# Designing a minibinder against a bacterial HicB family antitoxin

This site asks a binder to handle different kinds of chemistry side by side. The target, a HicB family antitoxin, presents a strand edge with backbone groups to satisfy, next to a helix that mixes hydrophobic and acidic side chains.

Target sequence: MNTLTYKGYQGRFDYDSEADIFHGEILHLNDVVTFQGRSIDELKQALADSVEDYLELCAEVGKEPEKPFSGRFNLRISPALHQQIAKKAADAGVSINYWISDTLAHAIQ

Starting binder, 66 residues: MSILEKIADSLEKAVKEGKPVRYHVVFLLDENGKIIASRIRGENDIEDIKKAIEILREVIEKLKKQ

This is the structural model for those sequences.
Amino acid sequence: MNTLTYKGYQGRFDYDSEADIFHGEILHLNDVVTFQGRSIDELKQALADSVEDYLELCAEVGKEPEKPFSGRFNLRISPALHQQIAKKAADAGVSINYWISDTLAHAIQ
Amino acid sequence: MSILEKIADSLEKAVKEGKPVRYHVVFLLDENGKIIASRIRGENDIEDIKKAIEILREVIEKLKKQ
Repeated sequence: MNTLTYKGYQGRFDYDSEADIFHGEILHLNDVVTFQGRSIDELKQALADSVEDYLELCAEVGKEPEKPFSGRFNLRISPALHQQIAKKAADAGVSINYWISDTLAHAIQ
Repeated sequence: MSILEKIADSLEKAVKEGKPVRYHVVFLLDENGKIIASRIRGENDIEDIKKAIEILREVIEKLKKQ
């Protein structure tokens, strides 16, 4: 899956070889934001333009923009749990961040 | 998902009327999926916008089958 990010908003896109154009949409919003471009550079600009238009329109009508999910957040856990997770990650040969991310992905399934 | 169909219909009408069409679209929705505000931007070739409409309709159909 091909994705780009601007100001925390994640846009997915697909290349249409028949039309020679990239088609994009912003993910994980109830609102609808789309964009298009004929090259990766155009697509990056179109994403930026569409997000700026989204924020501008929200301000114009007094609607709070939906918050983007960056994939980053602060987590506080007990020192004992922290130590246990560090051991699990080391035993698996991966980073703590990777171990937690993989574990959460499985739990959501 | 009916919202995406409305977007596609709106762009299709603009193409048929021969107007310059701005094709990146922003729709703001309320909790019921009703459009509160909209903005369409783009000055690309009419054929590109026709293809964008087709892609929007394909996305709509995929979402209906989930």

All structures and outcomes here come from computation, with no experiment behind them. Each candidate is compared with the parent, the best design up to that point.

## The paired strand and the neighbouring helix

Introducing L4M and L28H is predicted to lower binding sharply. In the parent, binder Leu4 rests on target Val32, and binder Leu28 sits among target Asp31, Tyr54, Leu57, Cys58 and Lys63. The candidate finds no reliable pose. A polar imidazole may suit that largely hydrophobic patch poorly, though the two replacements cannot be judged separately.

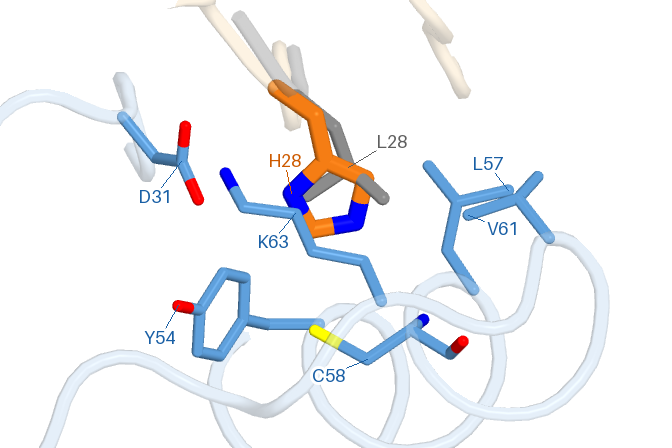
L28H near target Tyr54, Leu57, Cys58 and Lys63, with the old side chain in gray, the new one in orange and target residues in blue. Here and below, any dashes link polar atoms that lie close in one sampled model; only those that persist from model to model count as bonds in the text.

With V26I and F27P, the binder is predicted to bind more tightly. Binder Val26 touches target Val33, Tyr54 and Leu57, whereas the longer isoleucine trades Leu57 for Ser50 and Asp53. Binder Pro27 keeps the phenylalanine's packing and backbone hydrogen bond with target Val32, presumably through its carbonyl. Binder Ile3 also settles onto target Arg12, Phe13 and Asp14. This candidate becomes the parent.

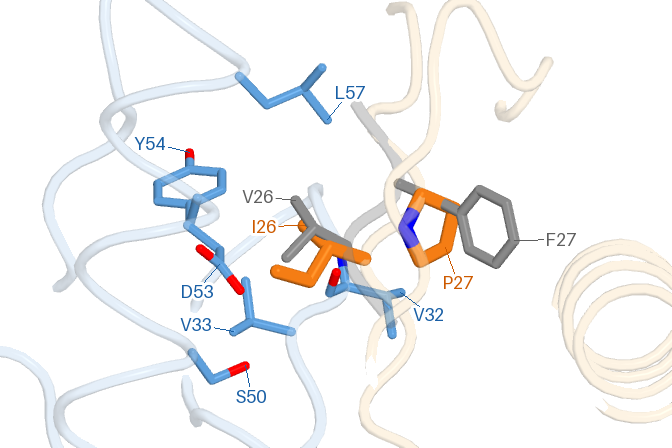
V26I and F27P beside target Val32, Val33, Ser50, Asp53 and Tyr54.

Carrying P27L and R39D, the binder is expected to attach less firmly. Binder Leu27 meets target Val32 just as proline does. Binder Arg39, however, lies on target Leu57 and pairs with Glu60, while aspartate does neither and brings negative charge close to target Asp53. Repulsion is a plausible cause. The pose shifts, and binder Ile3 loses its new contacts.

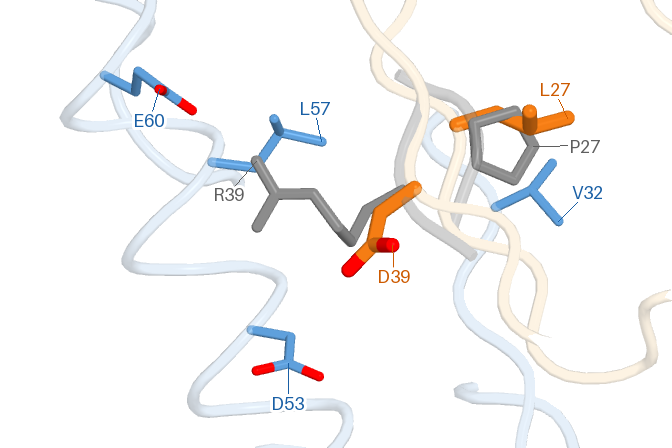
R39D and P27L with target Val32, Asp53, Leu57 and Glu60.

Under H24K and L63R, the modelled interface becomes stronger. Binder His24 packs against target Asp49 and Ser50 and hydrogen-bonds to Asp53; lysine turns that bond into a salt bridge. Binder Leu63 has no lasting contact, but arginine there pairs with target Glu25. Both put positive charge opposite a carboxylate, so either may contribute, and both are carried forward.

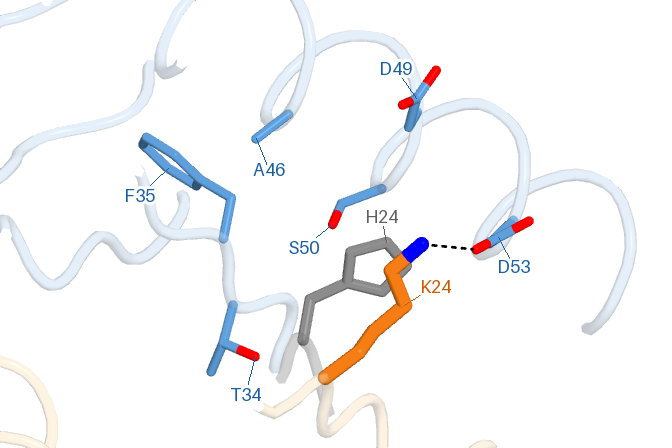
H24K beside target Asp49, Ser50 and Asp53.

Introducing V25E and P27M is predicted to lower binding. The binder's backbone bonds to target Thr34 and Val32 survive, although binder Tyr23 loses its hold on target His23. Glutamate favors a strand less than valine does, which could matter, but the unchanged local contacts offer no explanation. The parent stays.

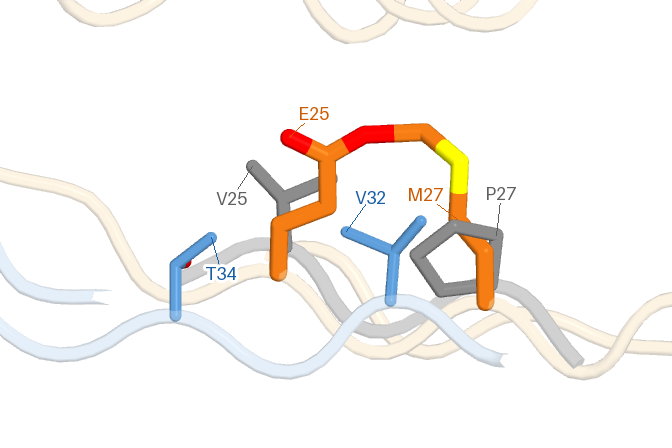
V25E and P27M opposite target Thr34 and Val32.

## The flanking loops and the acidic patch

With K6E and R39F, predicted binding is far looser, and no dependable pose emerges. In the parent, binder Lys6 only grazes target Asp14, Tyr15 and His23, while binder Arg39 lies on Leu57 and pairs with Asp53, Glu56 and Glu60 of the target. Glutamate near Asp14 and a rigid aromatic ring among carboxylates are both possible liabilities.

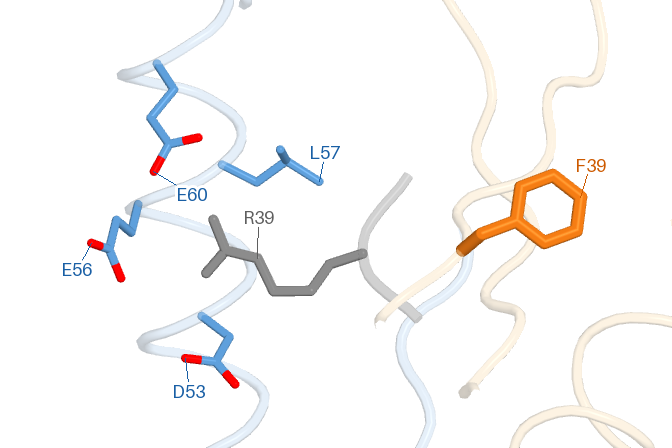
R39F, overlaid on the parent's pose, with target Asp53, Glu56, Leu57 and Glu60.

Carrying R22K and D30Q, the binder is expected to attach much less firmly. Binder Arg22 packs on target Ile21 and Gln36, hydrogen-bonds to Gln36 and pairs with Glu42, despite the nearby target Arg38. Binder Asp30 has no steady partner. The candidate cannot be placed with confidence. Lysine keeps the charge but may lack the reach and hydrogen-bonding range of arginine; an effect of Gln30 on the binder's loop is also possible.

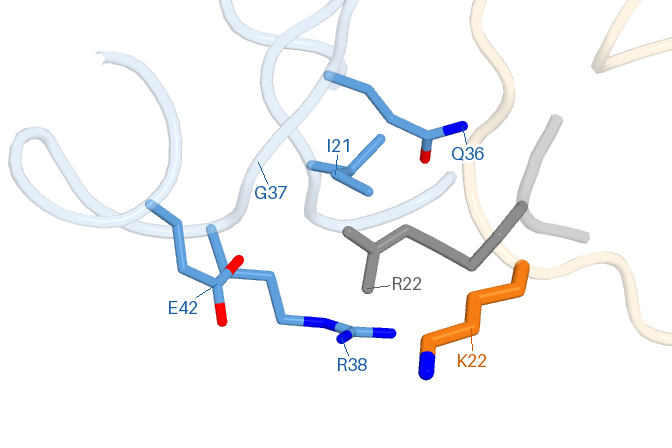
R22K, overlaid on the parent's pose, among target Ile21, Gln36, Arg38 and Glu42.

Under I3R and R39N, the computed interface becomes weaker. Binder Ile3 covers target Arg12, Phe13, Asp14, His23 and Gly24. Arginine gains a salt bridge to Asp14, but covers less of that surface and approaches the like-charged Arg12. Binder Asn39 gives up the parent's salt bridges and scarcely reaches target Asp53 and Leu57. Lost packing at either position could account for the decline.

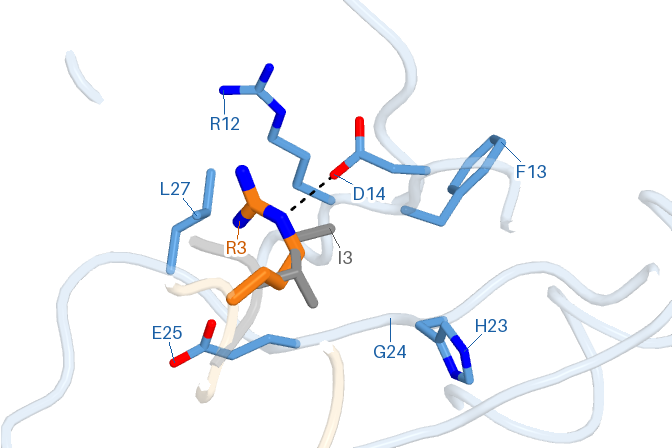
I3R over target Arg12, Phe13, Asp14, His23 and Gly24.

Introducing I3W and L4V is predicted to lower binding greatly, leaving no trustworthy pose. Tryptophan may be too bulky for the place binder Ile3 occupies on the target's sheet. Valine may be too short to span target Glu25 and Val32 as binder Leu4 does.

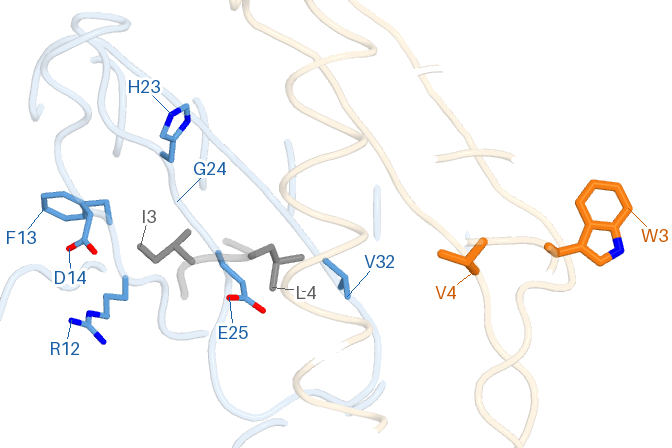
I3W and L4V, overlaid on the parent's pose, with target Arg12, Phe13, Asp14, Glu25 and Val32.

With K6Y and Y23S, the binder is predicted to bind far more loosely. Binder Lys6 makes only glancing contact in the parent, but binder Tyr23 packs on target His23 and Gln36 and hydrogen-bonds to both, using its backbone for Gln36. No convincing pose remains. Serine offers little bulk or support for a strand, though the new ring at binder position 6 could equally be responsible.

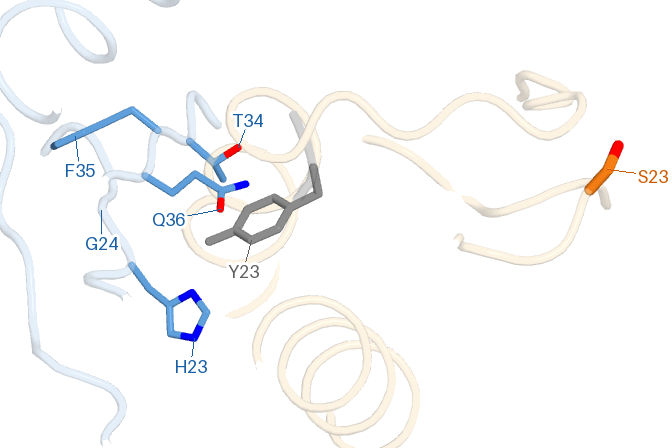
Y23S, overlaid on the parent's pose, near target His23, Thr34 and Gln36.

Carrying L4F and L29D, the binder is expected to attach far less firmly, again without a reliable pose. Phenylalanine changes the shape that binder Leu4 presents to target Glu25 and Val32. Binder Leu29 packs on target Asn30 and makes a backbone bond to Asp31, so aspartate there would probably face an unfavorable like charge.

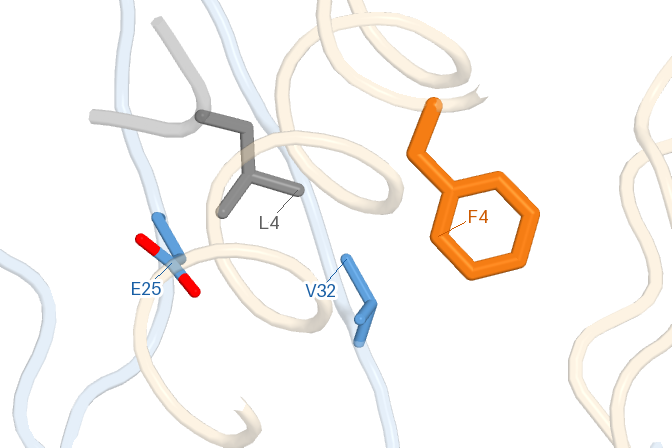
L4F, overlaid on the parent's pose, beside target Glu25 and Val32.

## Side chains along the binder's strand

Under Y23T and P27L, the modelled interface becomes stronger. Binder Thr23 gives up the tyrosine's contacts with target His23, keeps the backbone bond to Gln36 and adds another hydrogen bond to that residue. Binder Leu27 retains proline's contacts with target Val32, and binder Pro20 gains a backbone bond to target Arg38. Threonine, unlike serine, is branched, and both new residues may favor a regular strand. Leucine's presence here also points to R39D as the likelier problem in their earlier pairing. This candidate is the new parent.

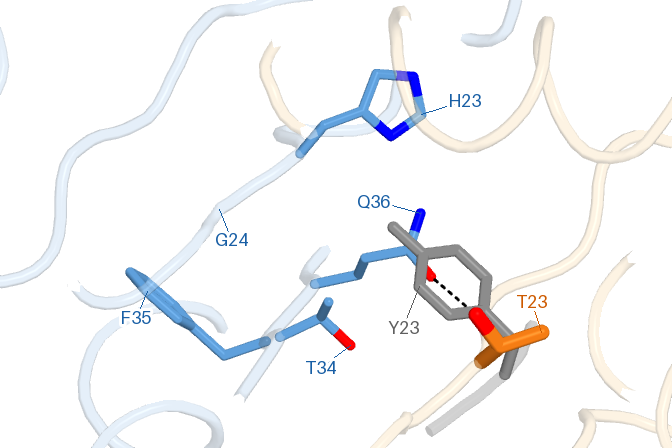
Y23T near target His23, Thr34 and Gln36.

Introducing K24Y and L28Y is predicted to lower binding severely. Binder Lys24 pairs with target Asp49 and Asp53, while tyrosine turns toward Phe35 and Ala46 and forms no salt bridge. Binder Tyr28 leaves the leucine's seat on target Tyr54, Leu57 and Cys58, touching only Val61 and Lys63. The candidate thus sacrifices charge pairing and hydrophobic fit together.

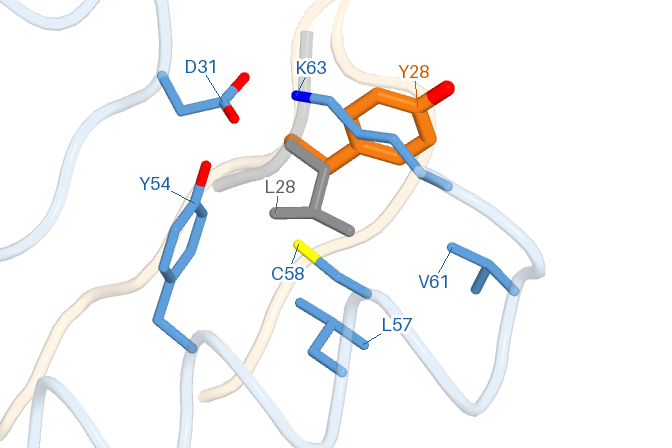
L28Y among target Tyr54, Leu57, Cys58, Val61 and Lys63.

With R22P and L27Q, predicted binding is looser. Binder Pro22 still touches target Ile21 and Arg38, but loses the arginine's packing on Gln36 and Gly37 and its salt bridge to Glu42. Hydrogen bonds from neighbouring binder Pro20 and Thr23 also go. Binder Gln27 preserves the contacts with target Val32, making position 22 the likelier source.

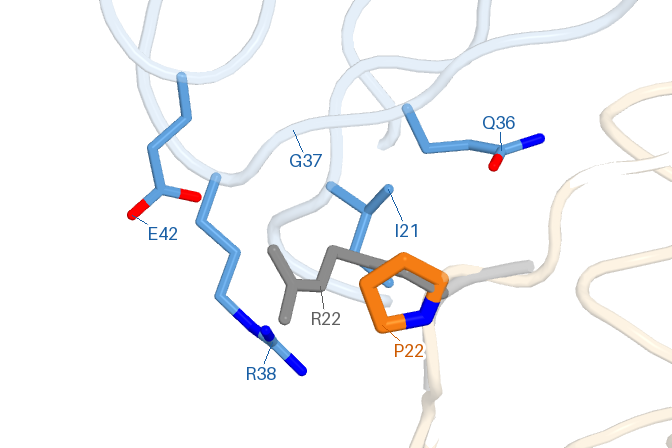
R22P beside target Ile21, Gln36, Gly37, Arg38 and Glu42.

Carrying K6N and L29F, the binder is expected to attach about as firmly as the parent. Binder Asn6 loses the salt bridge that lysine now makes with target Asp14. Binder Phe29 keeps the leucine's contacts with target Asn30 and Asp31, and adds packing on Val32 and a backbone bond to Lys63. The changes may cancel, or may each matter little. The parent is retained.

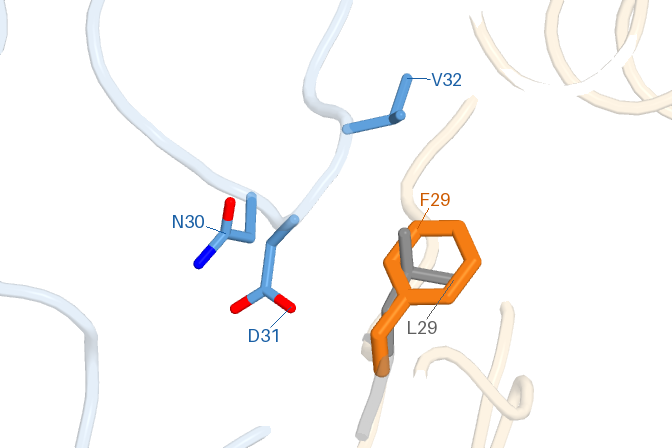
L29F against target Asn30, Asp31 and Val32.

Under I26V and R39I, the computed interface becomes neither clearly stronger nor weaker, and the parent stands. Binder Val26 keeps target Tyr54 but loses Ser50 and Asp53. Binder Ile39 forfeits the arginine's salt bridges while still packing on target Asp53 and Leu57. Those bridges therefore look dispensable in this combination. Position 39 may chiefly need a well-fitting aliphatic surface, which arginine and isoleucine offer and aspartate, asparagine and phenylalanine do not.

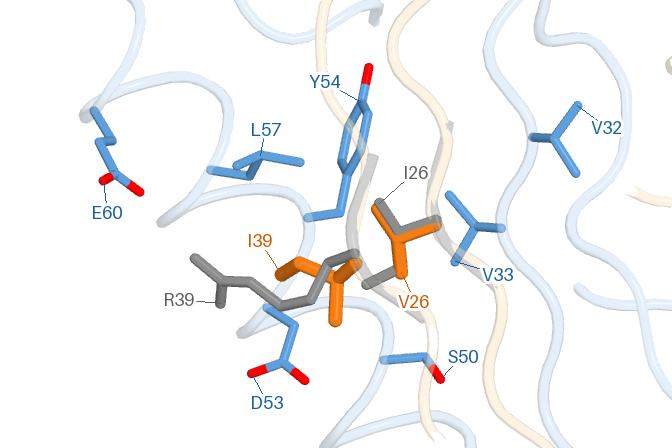
I26V and R39I with target Ser50, Asp53, Tyr54, Leu57 and Glu60.

## The target's Thr34 to Arg38 stretch

Introducing V25L and E43R is predicted to lower binding substantially. Binder Leu25 keeps valine's backbone bonds to target Thr34. Binder Glu43 pairs with target Arg38, whereas arginine finds no stable partner, and binder Pro20 loses its bond to Arg38 too. The charge reversal is a reasonable suspect, although leucine also lacks valine's strand-favoring branch next to the backbone.

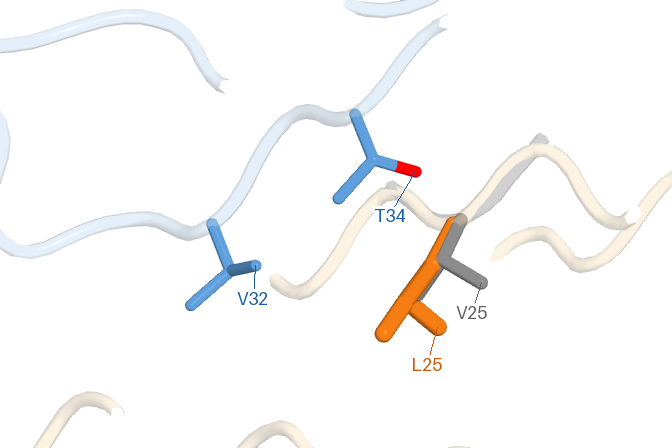
V25L opposite target Val32 and Thr34.

With V21I and E43A, the binder is predicted to bind more loosely. Binder position 21 only brushes the target with either side chain. Binder Ala43 cannot pair with target Arg38, binder Pro20 again loses its bond, and binder Arg22 leaves target Gln36 and Gly37. This suggests that the glutamate helps hold the region together, though it is never replaced alone.

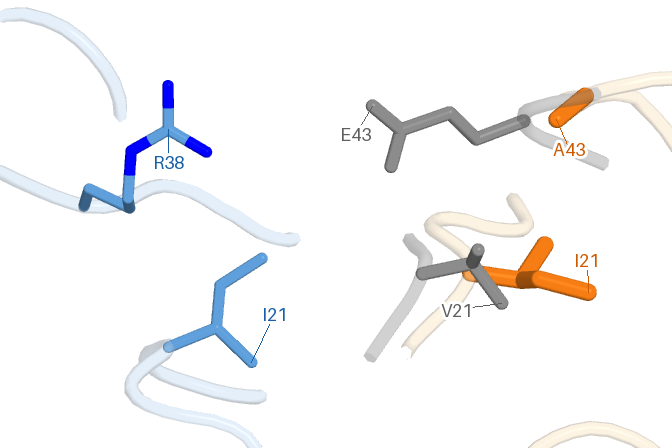
V21I and E43A near target Ile21 and Arg38.

Carrying I7K and K13R, the binder is expected to attach less firmly. Binder Ile7 packs on target His23 and Gln36; lysine keeps His23 and exchanges the Gln36 packing for a hydrogen bond. Binder Arg13 preserves the lysine's salt bridge to target Glu18 and adds packing. Binder Pro20 and Arg22 lose contacts with target Arg38, but the local changes do not clearly explain why. Neither replacement is kept.

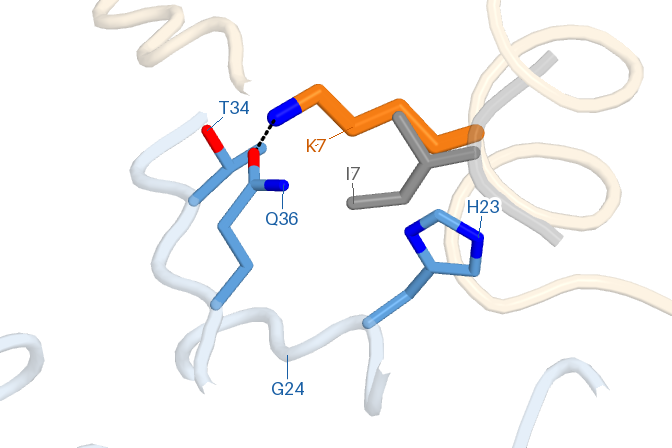
I7K beside target His23, Thr34 and Gln36.

## The whole interface

The best design differs from the start by Y23T, H24K, V26I, F27L and L63R. It is predicted to bind far better, with a confidently modelled interface.

Final sequence: MSILEKIADSLEKAVKEGKPVRTKVILLLDENGKIIASRIRGENDIEDIKKAIEILREVIEKRKKQ

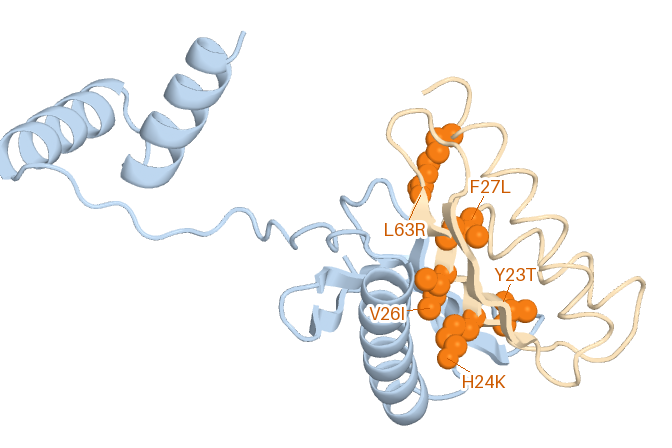
The final complex, with the target in pale blue, the binder in pale orange and side chains that differ from the start as orange spheres.

Because replacements come in pairs, preferences at single positions remain inferences. The predictions favor a binder strand, positions 23 to 29, hydrogen-bonded along target Asp31 to Gln36. They favor threonine at binder position 23, valine at 25, and isoleucine or valine at 26, facing target Tyr54. Position 27 keeps its pairing with target Val32 through varied side chains, and 29 accepts leucine or phenylalanine. Leucine is favored at 28 for the patch formed by target Tyr54, Leu57 and Cys58, with binder Ile3, Leu4 and Ile7 covering the target's sheet.

Around this core, the predictions favor complementary charges: binder Lys24 with target Asp49 and Asp53, binder Arg63 with target Glu25, binder Arg22 with target Glu42, and binder Glu43 with target Arg38. Binder position 39 appears to need packing on target Leu57, from arginine or isoleucine, more than it needs charge.

On the binder, they argue against aromatic rings at positions 3, 4, 28 and 39, acidic residues at 29 and 39, and giving up the lysine at 24, the arginine at 22 or the glutamate at 43.